# A nanobody against a Streptomyces VOC family protein

The surface covered by this nanobody, on a VOC family protein from Streptomyces, combined hydrophobic strand residues with loops bearing aromatic rings, prolines and acidic side chains. All structures and binding outcomes were computed, and none was measured.

Target sequence: MLGDSRGSSGDSVDDIDRAVGELAARGVVFERYEAFDQDAKGIAREAPGPAIAWFKDPAGNIVSVLQPNGT

Starting nanobody: QVQLQESGGGLVQAGSSLRLACAATGSSISILLAGWYRQAPGKQRGMVAIISSRGRTPYADSVKGRFTISRDNAKNTVYLQMNSLKPEDTATYYCHAFIRVGGRRRGSEGDYWGQGTQVTVSS

Co-folded model of the target and the binder:
């Protein structure tokens, strides 16, 4: 397993646009929050900070994927 | 070098309040995004509250109006004020933070998790 079996529900990814696209193709619906400026895919890009998107898992828990802004 | 240290958990009765704290230790750190997550037995870890660098604070529906996330940048600490606690709030609460070490151009960024603090709410 990829480390701790409890996992990190805020997993970092190398390419958030691809990760969000793959999840959406599987039927995942991304959360929208009034407080954030999110693109059509639901990705918030706030500087300073990572690009991030939120979705519900099958149990209804809100989880996230994020992409660091650094190189 | 960066570590997150959670505190403030415990056993309380329903209707009580608790305040969790998550202190980030390290030189030249900036918290760019932070949040609290919780995991109850037999469930996946889910988001409770998030706070952005600009102070935006989304909450899980189950805690809206009862929980408040905040931060103290001078102490590099993120707080979760939990009011009107219910037995269903029983869980291990984890702090998560996305942190830049060093300056904006030359610094490094990464996400970090605390080891968790137990909150148990009895009826």
């Amino acid at each position: 397993m990829l480390g701790d079996s409890r996992g990190s529900s805020g997993d970092s990814v190398d390419d958030i646009d691809r990760a969000v696209g793959e999840l959406a193709a599987r039927g995942v619906v991304f959360e929208r929050y009034e407080a954030f400026d999110q693109d059509a895919k639901g990705i918030a890009r706030e500087a300073p900070g990572p690009a991030i998107a939120w979705f519900k898992d099958p149990a209804g828990n809100i989880v996230s994927v994020l992409q660091p802004n650094g190189t | 070098q960066v570590q997150l240290q959670e505190s403030g958990g415990g056993l309380v009765q329903a209707g009580s309040s608790l305040r969790l704290a998550c202190a980030a230790t390290g030189s030249s750190i900036s918290i760019l995004l932070a949040g609290w997550y919780r995991q109850a037995p037999g469930k996946q870890r889910g988001m409770v509250a998030i706070i952005s660098s600009r102070g935006r604070t989304p909450y899980a529906d189950s805690v809206k109006g009862r929980f408040t996330i905040s931060r103290d940048n001078a102490k590099n600490t993120v707080y979760l004020q939990m009011n009107s606690l219910k037995p269903e709030d029983t869980a291990t609460y984890y702090c998560h933070a996305f942190i830049r070490v060093g300056g904006r151009r030359r610094g490094s960024e990464g996400d970090y998790w605390g080891q968790g603090t137990q909150v148990t709410v009895s009826s």

Numbering runs sequentially along each chain, without an antibody scheme, and residues belong to the binder unless marked as the target's. Initially, CDR1 lay against target P48, G49 and P50. CDR2 met target Y33, F36, W54 and the loop around target E46, while CDR3 reached target S12, P50, L66, P68 and N69.

## 1. P58I

P58I replaced a CDR2 proline that rested on target Y33 and F36. Predicted binding strength seemed level with that of the starting design, which remained the current lead. Isoleucine kept both contacts and reached target W54, to no evident benefit.

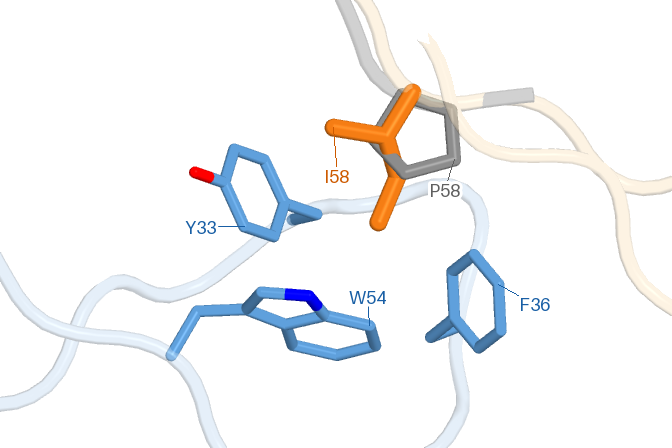
P58I, with the old side chain gray, the new one orange, and target Y33, F36 and W54 blue. These views use one predicted model apiece and draw its polar contacts as dashes; a bond that most other predictions lack is treated as absent in the text.

## 2. Y112S

Y112S removed a CDR3 ring that had no steady contact with the target. The predicted verdict was a gain, and the variant became the current lead. Serine made no steady contact either, and D111 lost its hydrogen bond to target S12, so the contacts did not explain the improvement.

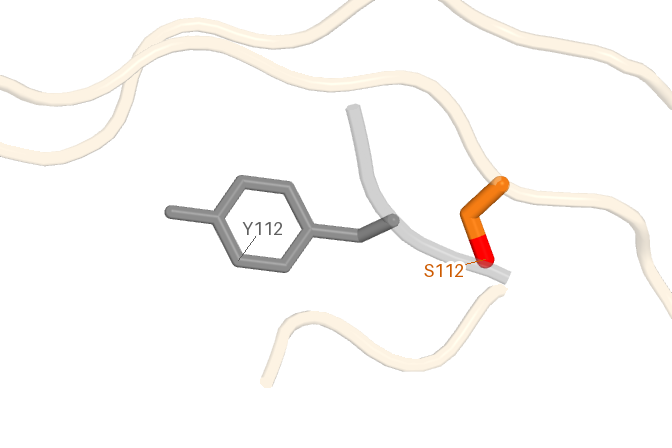
Y112S, with no target residue near enough to draw.

## 3. R54Q and F98L

R54Q changed a CDR2 arginine that lay against target E46 and hydrogen-bonded to the backbone of target A47. F98L changed a CDR3 ring seated on target P50, L66 and P68. Modelled in complex, the variant was seemingly a far weaker binder. It could not be placed reliably, but losing the charge, the ring or both may have been responsible.

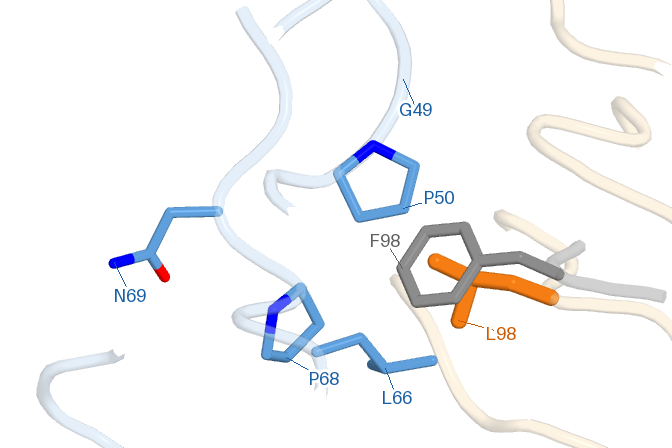
F98L beside target P50, L66 and P68.

## 4. R54Y and F98T

R54Y exchanged the arginine beside target E46 for an aromatic residue, while F98T put a small polar residue where the ring had met target P50, L66 and P68. The pair was predicted to leave the nanobody binding much less tightly. No dependable pose emerged, though threonine probably could not cover that hydrophobic patch.

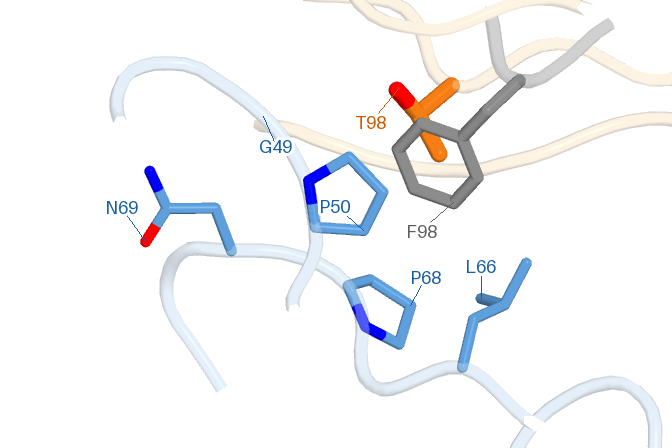
F98T beside target P50, L66 and P68.

## 5. S52I and S53M

S52I and S53M enlarged neighbouring CDR2 serines. S52 had touched target F36 and hydrogen-bonded to target E46, and S53 had bonded to the backbone of target P48. All told, the variant was expected to bind far more weakly. Its placement was uncertain, but hydrophobic bulk may have crowded this polar turn.

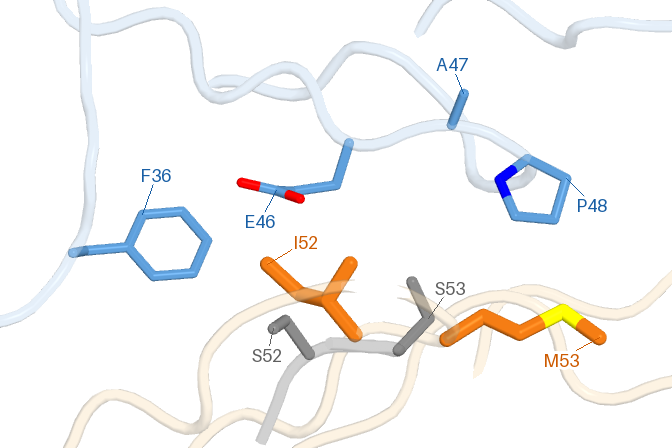
S52I and S53M with target F36, E46, A47 and P48.

## 6. R54E and F98W

R54E reversed the charge next to target E46, and F98W enlarged the ring on target P50, L66 and P68. Computed binding strength fell far below that of the current lead. Without a trustworthy pose, charge repulsion and an oversized ring both remained possible causes.

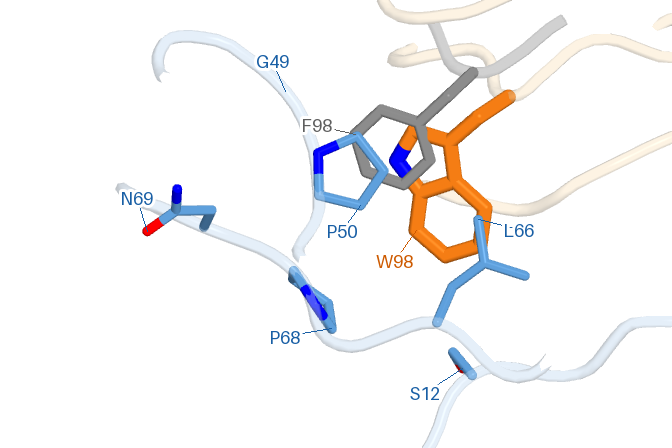
F98W with target S12, P50, L66 and P68.

## 7. S53G

S53G removed the side chain that touched target P48 and hydrogen-bonded to its backbone. The predicted verdict was neutral, and the mutation was not kept. Glycine only grazed that proline and R54 no longer leaned on target E46, while K64 gained a salt bridge to target E34. The serine's bond was apparently dispensable, or its loss was offset.

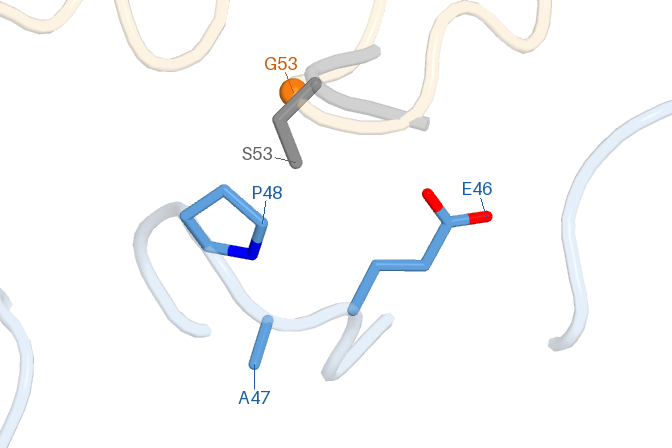
S53G beside target E46, A47 and P48.

## 8. I50S and R54H

I50S shortened a CDR2 residue nestled among target Y33, F36 and W54, and R54H replaced the arginine at target E46 and A47. The modelled variant was seemingly a weaker binder. Its contacts could not be assigned, but reduced hydrophobic cover or histidine's largely neutral ring could have contributed.

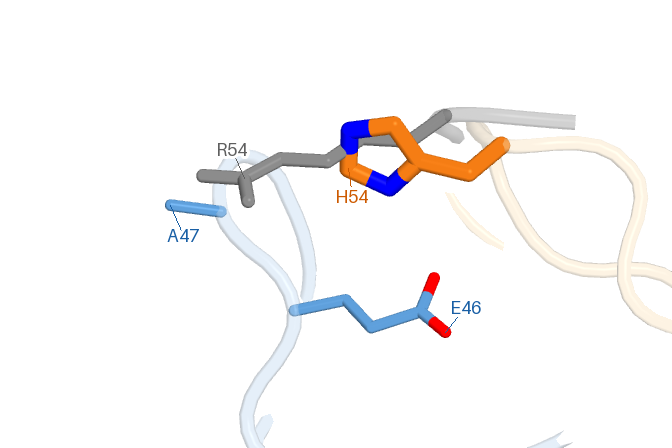
R54H beside target E46 and A47.

## 9. R54K and P58L

R54K offered a different cation beside target E46 and A47, and P58L replaced the proline on target Y33, A35 and F36. The pair was predicted to tighten binding, and both mutations joined the current lead.

In a shifted pose, K54 kept the arginine's contacts and hydrogen-bonded through its backbone to target E46, while L58 met target Y33 and W54. M47 gained contact with target I62, and Y37 lost a hydrogen bond to target W54. Retained charge and a better fit against the aromatic rings may have helped, although neither mutation was tested alone.

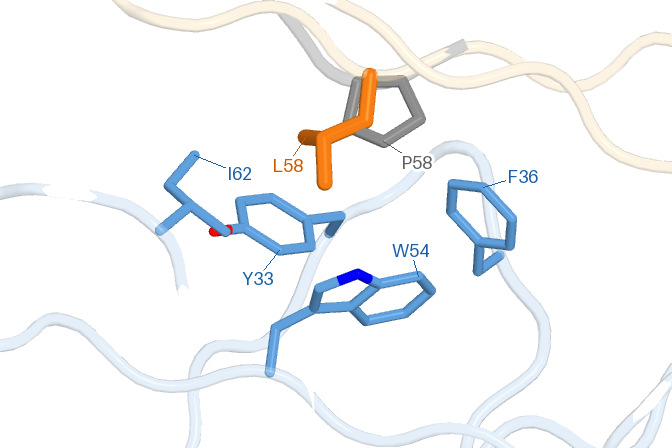
P58L with target Y33, F36, W54 and I62, the old binder laid onto the new pose.

## 10. R56I and E109I

R56I replaced a CDR2 arginine that touched target F36 and formed a salt bridge with target E46. E109I replaced a CDR3 glutamate hydrogen-bonded to the backbone of target N69. Overall, predicted binding was far weaker. No pose was convincing, and isoleucine's inability to supply either polar interaction was a plausible cause.

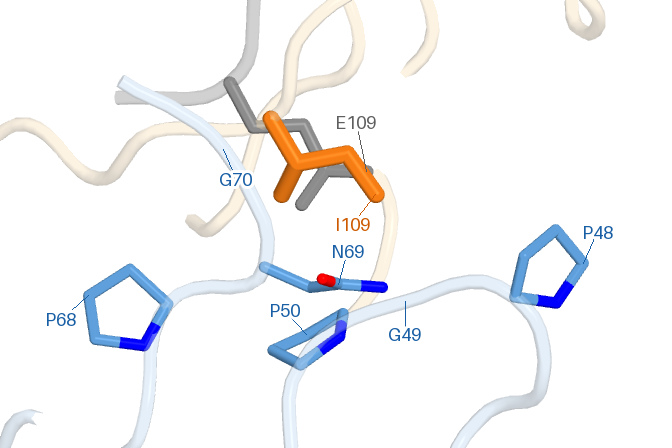
E109I near target P50, P68 and N69.

## 11. L58M and F98Y

L58M altered the residue on target Y33 and W54, and F98Y added a hydroxyl to the ring on target P50, L66 and P68. Predicted binding strength was lower than for the current lead. M58 traded target W54 for target F36, and Y98 left target L66 while hydrogen-bonding to target N69. Hydrogen bonds from S53 and K54 also disappeared, suggesting that the new bonds came at the expense of the wider fit.

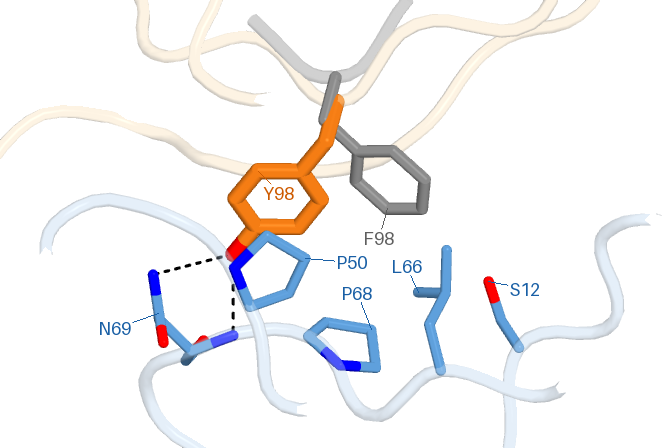
F98Y with target P50, L66, P68 and N69.

## 12. L32I and S53I

L32I reshaped a CDR1 leucine lying on target P48 and G49, and S53I replaced the serine bonded to target P48. The computed verdict was a large loss. I32 merely brushed the loop, I53 touched the proline without a hydrogen bond, and K54 lost its backbone bond to target E46. Branching close to the backbone may have hindered a snug approach.

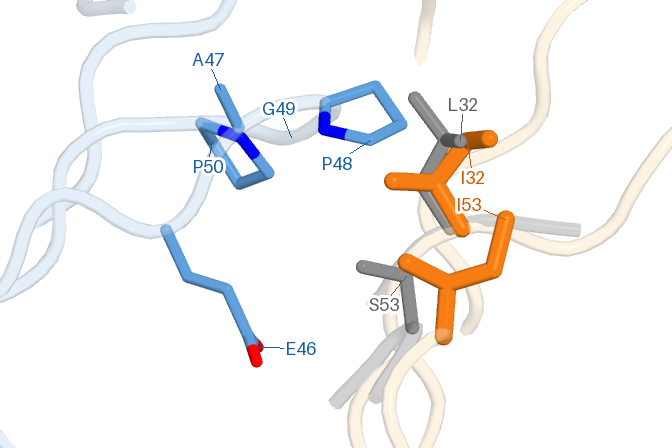
L32I and S53I along target residues E46 to P50.

## 13. H96R and E109D

H96R replaced a CDR3 histidine with no steady target contact, and E109D shortened the glutamate bonded to target N69. Modelled in complex, the variant was seemingly a far stronger binder, and it became the current lead. R96 formed a salt bridge with target D11, whereas D109 scarcely reached target N69. The new charge pair was the likelier explanation, though neither mutation was isolated.

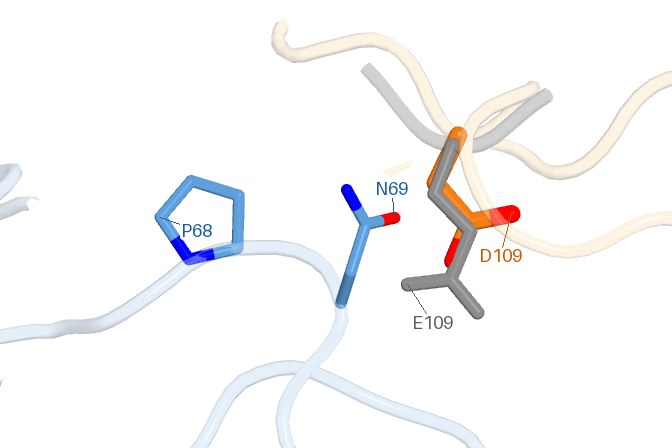
E109D beside target P68 and N69.

## 14. L32Y and S52D

L32Y enlarged the leucine on target P48 and G49, and S52D replaced the serine hydrogen-bonded to target E46. Together they were expected to loosen binding greatly. Y32 kept only target P48, and D52 brought a negative charge close to target E46. Repulsion probably disturbed CDR2, where S53 and K54 also changed their bonding.

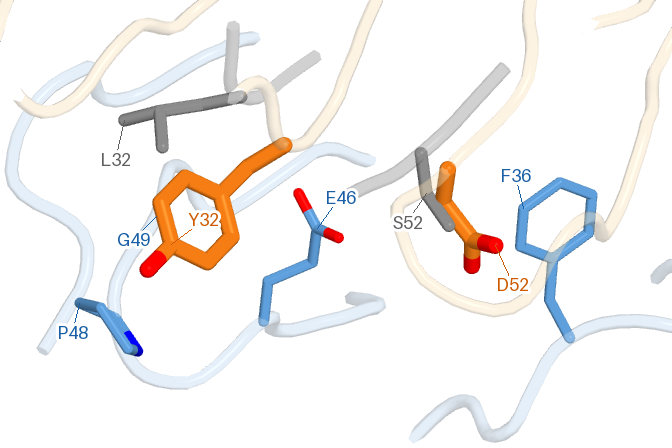
L32Y and S52D with target F36, E46, P48 and G49.

## 15. L32Y and R96H

L32Y again replaced the leucine on target P48 and G49, while R96H reverted the arginine paired with target D11. All told, the variant was predicted to bind more weakly. The pose shifted: Y32 kept both contacts, H96 found no steady partner, and R45 approached the like charge of target R6. Losing the salt bridge plausibly contributed.

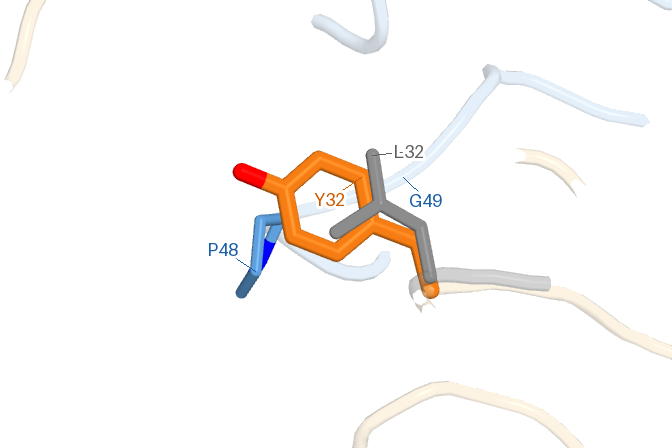
L32Y beside target P48 and G49.

## 16. S52Y

S52Y substituted a large ring for the serine bonded to target E46. Computed binding strength was far lower than for the current lead. Tyrosine touched target F36, E46, G49, P50 and I52 and hydrogen-bonded to the backbone of target P50, but L32, S53 and K54 all lost interactions. Despite its extensive contacts, the ring probably wedged its neighbours out of position.

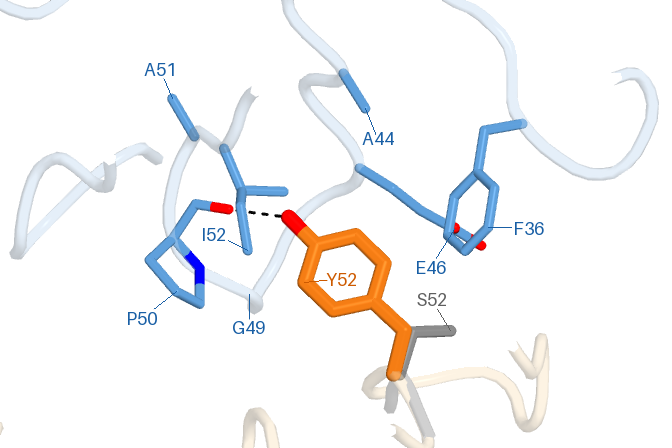
S52Y among target F36, E46, G49, P50 and I52.

## 17. L33D

L33D introduced an acid in place of the CDR1 leucine on target P50. The predicted verdict was a large loss. Aspartate still touched the proline, but hydrogen bonds from S53 and K54 vanished, as did the R96 salt bridge. Holding a charge against a nonpolar ring was probably costly.

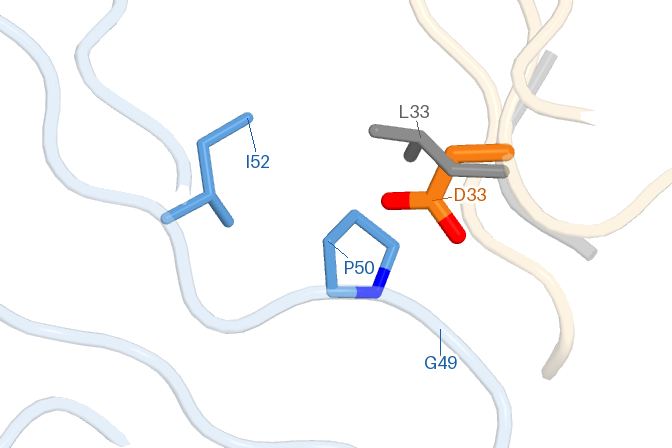
L33D beside target G49, P50 and I52.

## 18. F98Y

F98Y, now alone, added a hydroxyl to the ring on target P50, L66 and P68. The modelled variant appeared to be a much weaker binder. Tyrosine retained those contacts and bonded to the backbone of target N69, but the pose shifted, breaking the R96 salt bridge and the S53 hydrogen bond. Accommodating the hydroxyl apparently cost more than its bond returned.

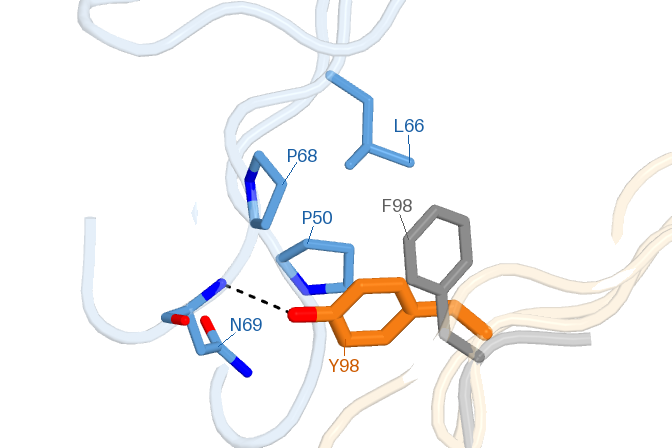
F98Y among target P50, L66, P68 and N69.

## 19. L33N and R96H

L33N made the residue on target P50 polar, and R96H removed the partner of target D11. The pair was predicted to leave binding much less tight. N33 still met the proline, while H96 made no steady contact. Poorer hydrophobic contact and the missing salt bridge may both have mattered.

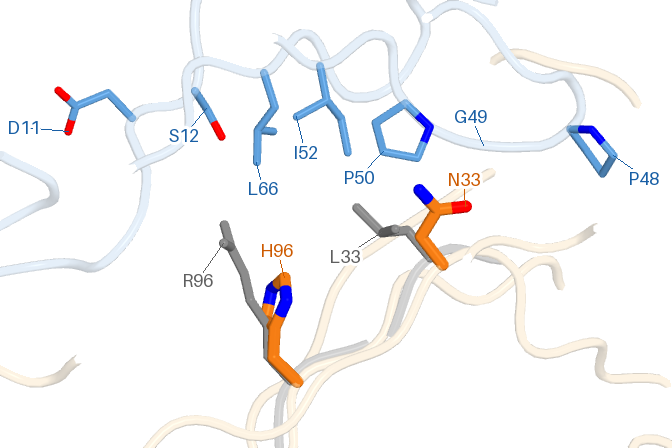
L33N and R96H with target D11, S12, P50 and I52.

## What the predictions favored

The best design overall carried R54K, P58L, H96R, E109D and Y112S. It was predicted to bind far better than the starting nanobody, with a confidently modelled interface.

Final nanobody: QVQLQESGGGLVQAGSSLRLACAATGSSISILLAGWYRQAPGKQRGMVAIISSKGRTLYADSVKGRFTISRDNAKNTVYLQMNSLKPEDTATYYCRAFIRVGGRRRGSDGDSWGQGTQVTVSS

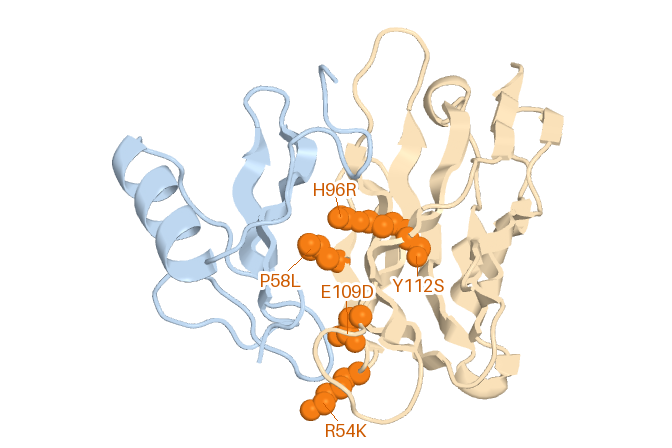
The final complex, with the target pale blue, the binder pale orange and side chains differing from the start as orange spheres.

The predictions favored nonpolar side chains over the target's prolines and aromatic rings. L32 and L33 covered target P48 to P50, I50 and L58 shared target W54, and F98 rested on target P50, L66 and P68. Around these, positive residues faced the target's acids, with K54 and R56 at target E46 and R96 at target D11. Small residues suited the CDR2 turn: serine at position 52, and serine or glycine at 53.

They disfavored bulk or negative charge at binder position 52, polar replacements at 33, and even an added hydroxyl at 98. Variants that gave up the positive charge at 54, 56 or 96 also fared worse, though always alongside another mutation. Extra contacts were not enough in themselves, and the predictions favored keeping the close fit along the target loop from E46 to P50.